Designing a nanobody against the RNA-binding protein YhbY

How can a nanobody grip a surface that combines an acidic helix face, a strand rich in hydrophobic residues and a positively charged arginine? This site on YhbY, a ribosome assembly protein from Eubacteriales, presents all three.

Target sequence: MAINGNQRAYLRAEANSLDSLLHIGKDDVNENIITELDNLLRTRELVKVTVLKTNTTPIKELANDLAEKTAADIVQVIGRKFVLYKFSEELAKKGKTIYNL

Starting nanobody: QVQLVESGGGSVQAGGSLRLSCAASGSTSSIWVMGWFRQAPGKEREGVAALRTRSGRTYYADSVKGRFTVSLDNAKNTVYLQMNSLKPEDTALYYCAAGLVLYGYQLDPEDYDYWGQGTQVTVSA

A model of the two together, with the target as the first chain:
């Protein structure tokens, strides 16, 4: 379920207080990073990622690539950070979804 | 710098078909989503269909789902909108748009960075 602009604005506000849960260093995106991000999205739904300066890939390209590979939505791209959102079917089945969309 | 040129608009009777084309030029490798939007007189611009250029994933407004198909020819940097079973309410100026960031709802015009000039579609009863 894709988020709309109002939902994205709500999630941006929620993301302001988040710590980055994933840091991407000099290595390019690989299966380990994708698997870790999938797990974070499945359990947290809203995930902030920091791209370390050792990675020279443009931030927007990294965010787009990871959003595609995890089927997540980009909520925000600011500086060397970006925020992804993905509805968690697992949490929904347990009545434990985190964000009120 | 991206430029978008729509073509293929015209007049057709209800039940007919049209195929719109949108050719992209310039920094086309930076484009991650192509969208079709429309605006009828006195109404807000609304999303019709979109396609993510890498995965090929597509998005449709409920009002056109099952009737319209968006597709991409990567070799020509051209996105198409096949419009079947056209209705008078489909009458509008149709715009092509390109986005550089994959924000969530792909049918939100505020998330697109580049726009074409539009091509008119008129569907008579």
């Amino acid at each position: 379920m894709a988020i709309n602009g109002n939902q994205r604005a709500y999630l941006r506000a929620e993301a302001n207080s988040l710590d980055s849960l994933l840091h991407i260093g000099k290595d390019d995106v690989n299966e380990n990073i994708i698997t870790e991000l999938d797990n974070l999205l499945r359990t947290r739904e809203l995930v902030k990622v920091t791209v370390l300066k050792t990675n020279t890939t443009p931030i927007k390209e990294l965010a787009n690539d990871l959003a595609e590979k995890t089927a997540a939505d980009i909520v925000q791209v600011i500086g060397r950070k970006f925020v992804l959102y993905k509805f968690s079917e697992e949490l929904a089945k347990k009545g434990k979804t985190i964000y009120n969309l | 710098q991206v430029q978008l040129v729509e073509s293929g608009g015209g007049s057709v009777q209800a039940g007919g078909s049209l195929r719109l084309s949108c050719a992209a030029s310039g920094s086309t490798s930076s484009i991650w989503v192509m969208g079709w939007f429309r605006q009828a007189p006195g109404k807000e611009r609304e999303g019709v269909a979109a396609l993510r250029t890498r995965s090929g994933r597509t998005y449709y407004a409920d009002s056109v789902k099952g009737r319209f198909t968006v597709s991409l020819d990567n070799a020509k940097n051209t996105v198409y909108l096949q419009m079947n079973s056209l209705k008078p309410e489909d009458t509008a100026l149709y715009y092509c748009a390109a986005g550089l960031v994959l924000y969530g709802y792909q049918l939100d015009p505020e998330d697109y960075d580049y726009w074409g000039q539009g091509t008119q579609v008129t569907v008579s009863a």

Numbering is sequential along each chain, not by an antibody scheme. All structures and outcomes here are computed, not measured.

At the start, binder W32 lies against the target's helix, while binder R52 and S55 engage target E68. The binder's CDR3 loop reaches target I3, K60, N64 and I74, and its D111 forms a salt bridge with target R8. Each variant changes binder residues and is compared with the working design, initially this nanobody. Only improvements are carried forward.

1. What does L102K do in CDR3? Prediction: binding is essentially unchanged, so leucine stays. Lysine keeps the backbone hydrogen bond to target N64 but loses packing there and the backbone bond with target I74. The binder's R52 salt bridge also goes, but new contacts with the target's strand at V75 to V77 may compensate.

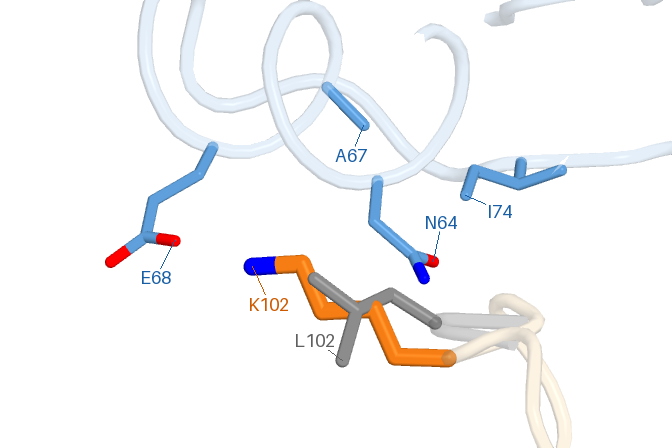
L102K beside target N64, E68 and I74, with the old side chain gray, the new one orange and target residues blue. Only one of the repeated predictions is pictured each time, with dashes for its possible hydrogen bonds; the description keeps to bonds found in a majority of the models.

2. How does W32Y fare in CDR1? Prediction: binding is greatly reduced. Tryptophan spans target E61, N64, D65 and E68, whereas the tyrosine variant cannot be placed reliably. A single ring probably covers too little of this helix face.

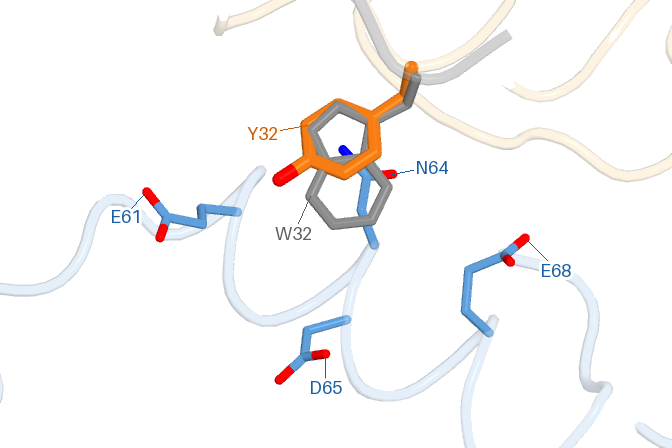
W32Y with target E61, N64, D65 and E68.

3. What follows from G104Q+Y105L in CDR3? Prediction: a large reduction in binding. Glycine grazes target A2, I3 and D73, and tyrosine shares a backbone hydrogen bond with I3. No dependable complex emerges afterward. Glutamine may crowd the loop, but the two effects cannot be separated.

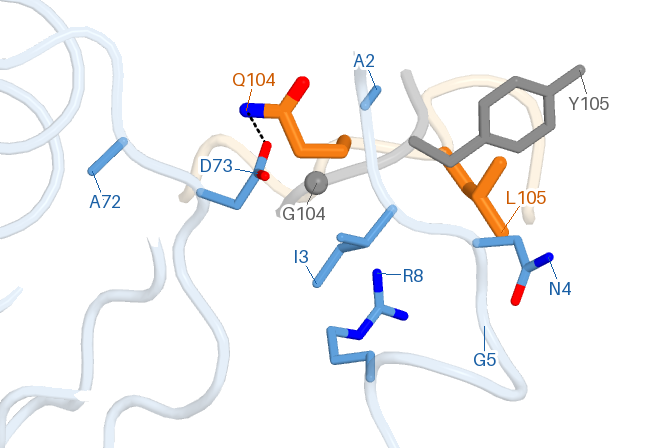
G104Q+Y105L near target A2, I3, R8 and D73.

4. What about R52Y+G104S, in CDR2 and CDR3? Prediction: binding is sharply reduced. Tyrosine cannot reproduce arginine's salt bridge to target E68, and serine adds a side chain near target D73. Either could explain why the binder's placement becomes uncertain.

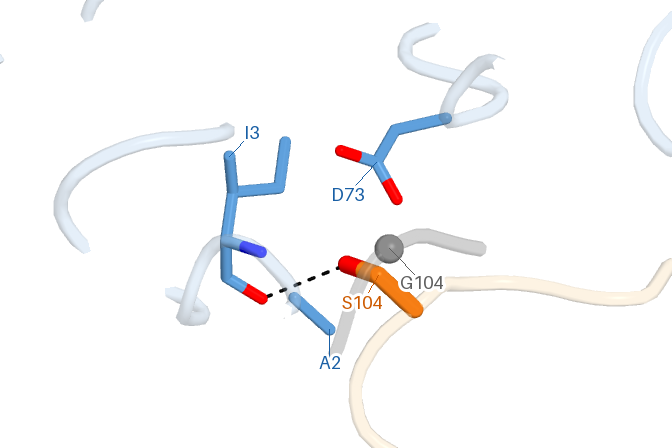
G104S with target A2, I3 and D73.

5. How does R52H+Y103D compare? Prediction: binding is much reduced, with no convincing arrangement of the chains. Histidine is a shorter, mostly neutral partner for target E68. Aspartate removes the CDR3 ring resting on target R8 and I74, so both changes are suspects.

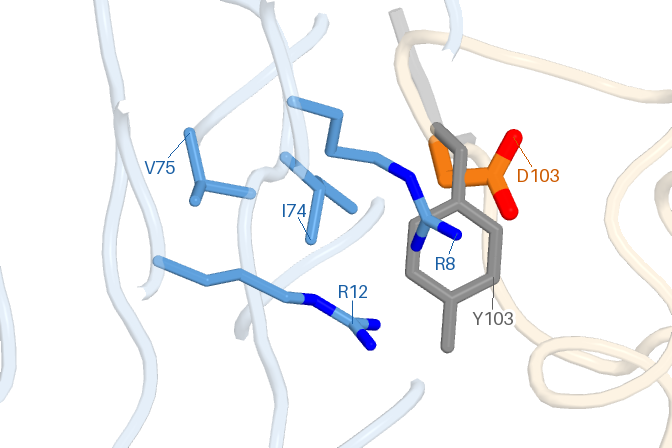
Y103D with target R8, R12, I74 and V75.

6. What does Y103G do alone? Prediction: it greatly reduces binding. Glycine has no side chain to lay against target R8 and I74, and the complex becomes uncertain. Lost packing is a likely cause, perhaps along with a floppier loop.

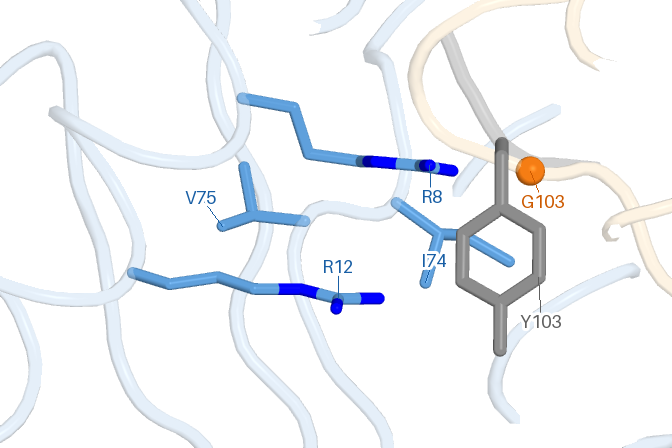
Y103G beside target R8, R12, I74 and V75.

7. What is the effect of S55H+L100Y, in CDR2 and CDR3? Prediction: binding is reduced. Histidine retains one hydrogen bond to target E68 but loses the backbone one, while tyrosine preserves the backbone bond to target N64. Binder W32 also loses contact with E68. These losses may outweigh a new salt bridge from binder D108 to target R8.

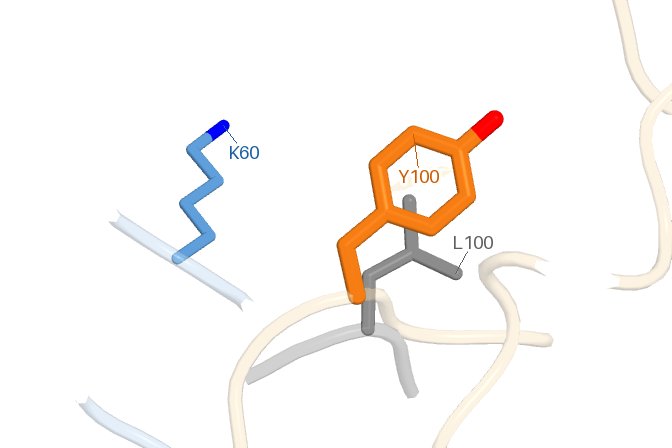
L100Y beside target K60.

8. How does Y103S+Y105L behave? Prediction: strongly reduced binding. The tyrosines supply packing on target R8 and I74 and a backbone bond with target I3, and without them no trustworthy structure emerges. Given variant 6, losing the ring at 103 could be enough.

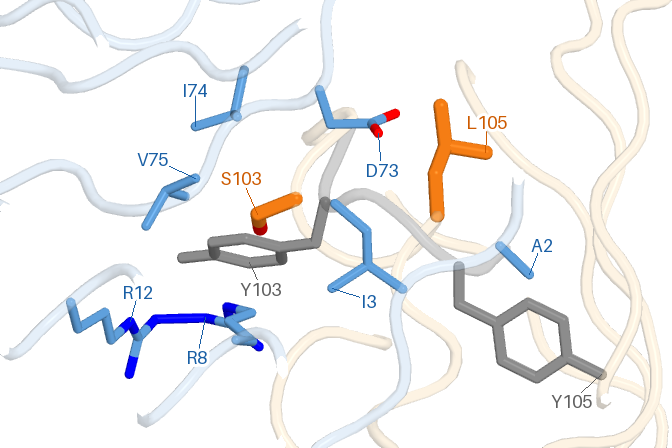
Y103S+Y105L near target I3, R8, I74 and V75.

9. What happens with W32N+S55L? Prediction: binding is reduced. Asparagine only brushes target N64, and leucine gives up serine's hydrogen bonds to target E68. The binder shifts, gaining contacts with target K60, Q76 and V77 but losing its R52 salt bridge and L102 packing. A looser hold on the helix plausibly explains the decline.

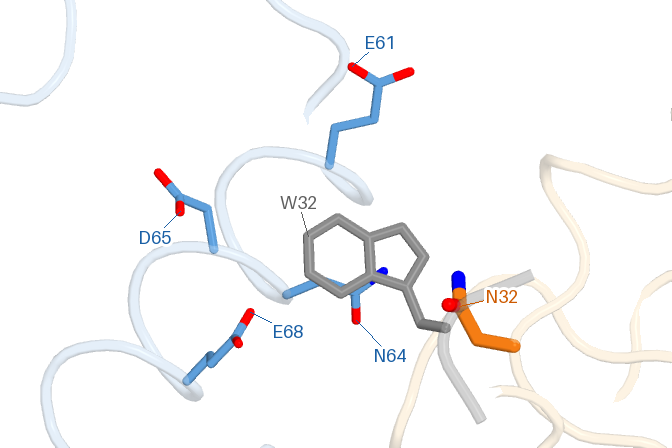
W32N with target E61, N64, D65 and E68.

10. What does Y103R do? Prediction: binding is greatly reduced, and the binder has no reliable position. A flexible, positive side chain replaces the ring on target R8 and I74. It may repel R8, though the loss of aromatic packing better explains why aspartate, glycine and serine variants also suffer.

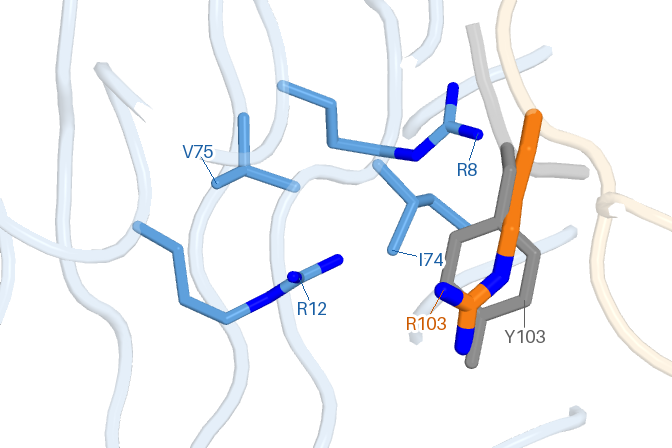
Y103R with target R8, R12, I74 and V75.

11. How does W32Y+V101D fare? Prediction: a steep reduction in binding, leaving the complex unresolved. W32Y is already damaging alone. Replacing the CDR3 valine that touches target K60 and I74 puts a charge beside hydrophobic surface, but any added cost is hidden.

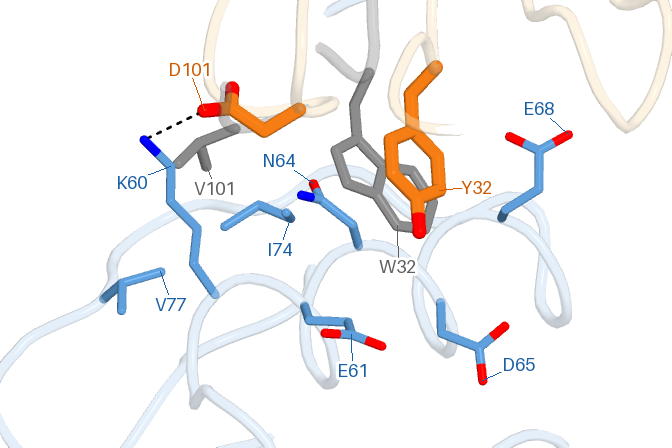
W32Y+V101D near target K60, N64, E68 and I74.

12. What follows from Y105D? Prediction: binding is improved, and this becomes the working design. Aspartate keeps the backbone bond with target I3 and adds packing against target N4, although binder S55 loses its backbone bond to target E68. A small polar side chain seems to suit this target loop.

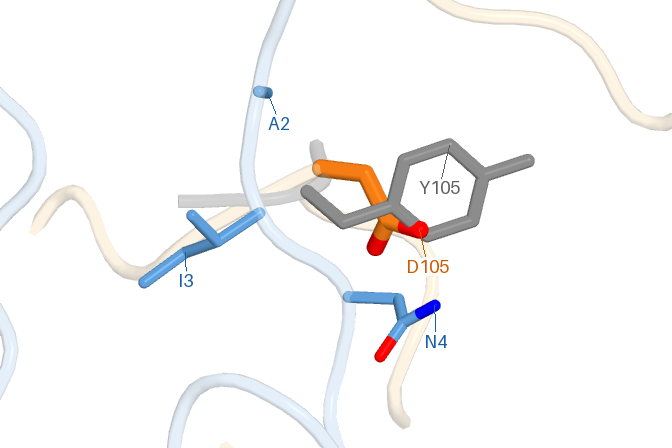
Y105D with target A2, I3 and N4.

13. What about L100Y+L102A? Prediction: the pair improves binding, and both changes are kept. Both positions retain backbone bonds to target N64, though alanine gives up packing on N64 and E68, and binder S55 loses its remaining bond to E68. Meanwhile, binder Y103 gains target Q76 and V77, and binder Y59 reaches target A2. The smaller alanine may let CDR3 settle toward the strand, but neither change is tested alone.

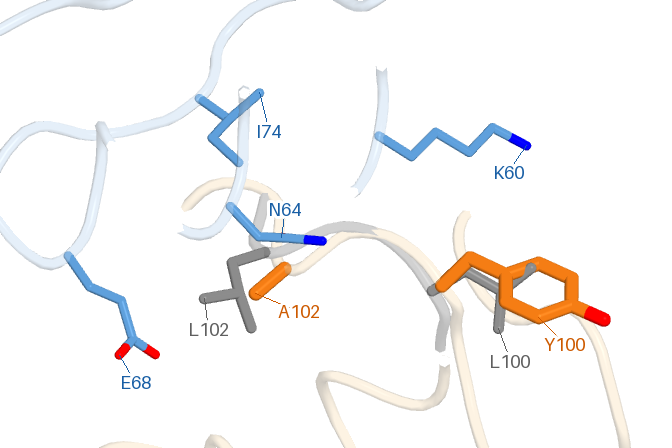
L100Y+L102A with target K60, N64, E68 and I74.

14. How does D105F compare? Prediction: binding is greatly reduced. Phenylalanine lies against target N4, G5 and R8, and binder G104 gains a backbone bond with target I74, but the backbone bond with target I3 disappears. That bond appears to matter more than the added contacts.

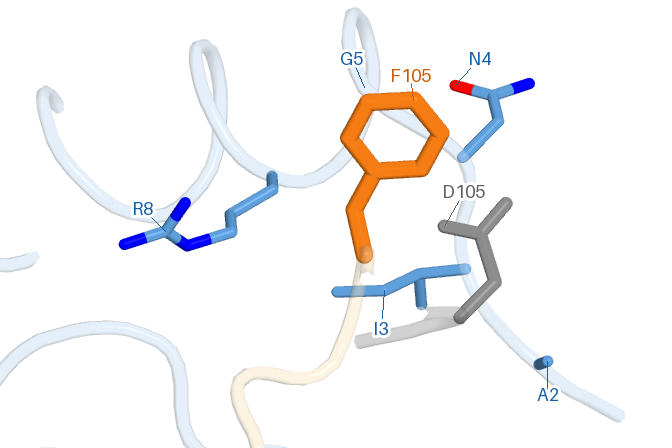
D105F beside target I3, N4, G5 and R8.

15. What is the effect of Y103F+Q106S in CDR3? Prediction: improved binding, so both join the working design. Phenylalanine covers target R8 and I74 through V77 just as tyrosine does, suggesting that the hydroxyl is dispensable. Neither residue at binder position 106 makes lasting contact, and the contacts do not explain the gain.

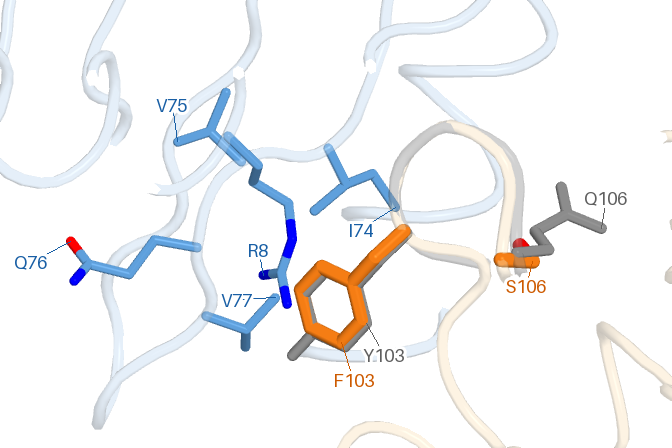
Y103F+Q106S with target R8 and I74 through V77.

16. What happens with A102G+D111Y? Prediction: binding is sharply reduced. Glycine keeps the backbone bond to target N64, while tyrosine trades the salt bridge with target R8 for packing. Losing the charge pair is a plausible cause, though glycine may also loosen CDR3.

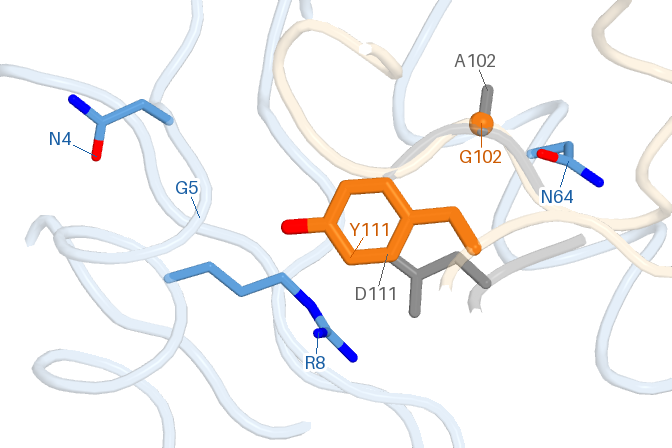
A102G+D111Y with target N4, G5, R8 and N64.

17. How does R52S+D105W behave? Prediction: a large reduction in binding. Binder R52 now only skims target E68 and D73, and serine makes no stable contact. Tryptophan, like phenylalanine, lies on target N4, G5 and R8 and forfeits the I3 bond. Binder W32 also loses target E61 and D65. Gains including a backbone bond to R8 and a salt bridge from binder R57 to target D73 apparently cannot compensate.

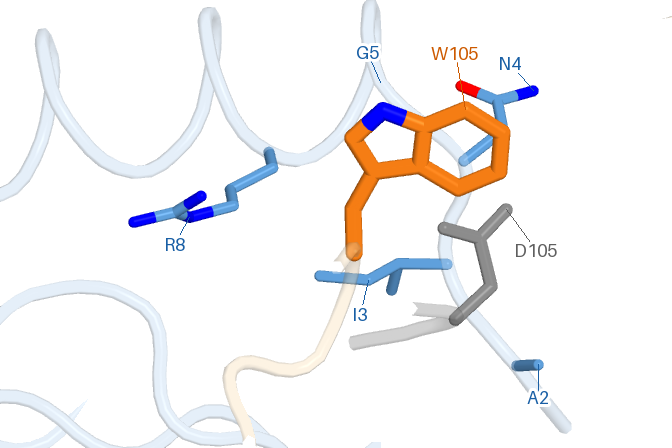
D105W beside target I3, N4, G5 and R8.

18. What does S30D+S55H do in CDR1 and CDR2? Prediction: binding is reduced. Aspartate loses serine's faint contact with target E61, while histidine rests more fully on target E68. Binder W32 loses its hydrogen bond to E61 and its packing on E61 and D65. Repulsion between aspartate and the acidic helix may contribute, but S55H also accompanies lost W32 contact in variant 7.

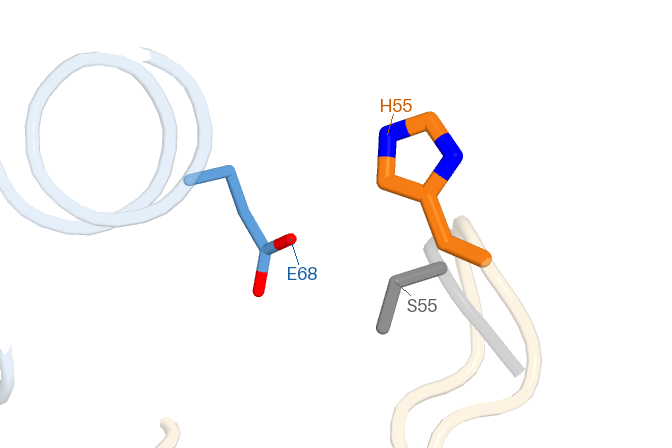
S55H beside target E68.

The best design is variant 15, carrying L100Y+L102A+Y103F+Y105D+Q106S. Its predicted binding is greatly improved over the start, and its interface is modelled with confidence.

Final sequence: QVQLVESGGGSVQAGGSLRLSCAASGSTSSIWVMGWFRQAPGKEREGVAALRTRSGRTYYADSVKGRFTVSLDNAKNTVYLQMNSLKPEDTALYYCAAGYVAFGDSLDPEDYDYWGQGTQVTVSA

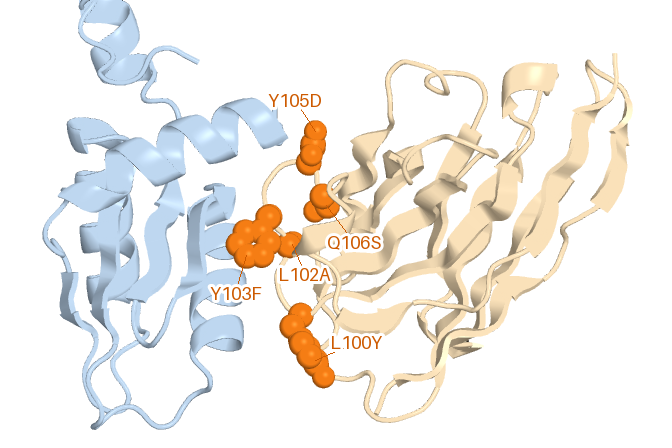
The final complex, with the target pale blue, the binder pale orange and side chains that differ from the start as orange spheres.

The predictions favor a binder with two aromatic anchors: tryptophan at 32 across the target's acidic helix, and phenylalanine or tyrosine at 103 between target R8 and the strand. They also favor keeping hydrophobic V101 against target I74 and V77, and acidic D111 opposite R8. Binder positions 100 and 102 hold target N64 through backbone bonds, with tyrosine and alanine the best pairing tried. At 105, aspartate does best, preserving the backbone bond with target I3 while touching N4.

The predictions disfavor shrinking binder W32, placing a nonaromatic residue at 103, or adding packing at 105 at the expense of the I3 bond. Replacing binder G104 or D111, or introducing histidine at 55, also looks unfavorable, although that evidence comes only from paired changes.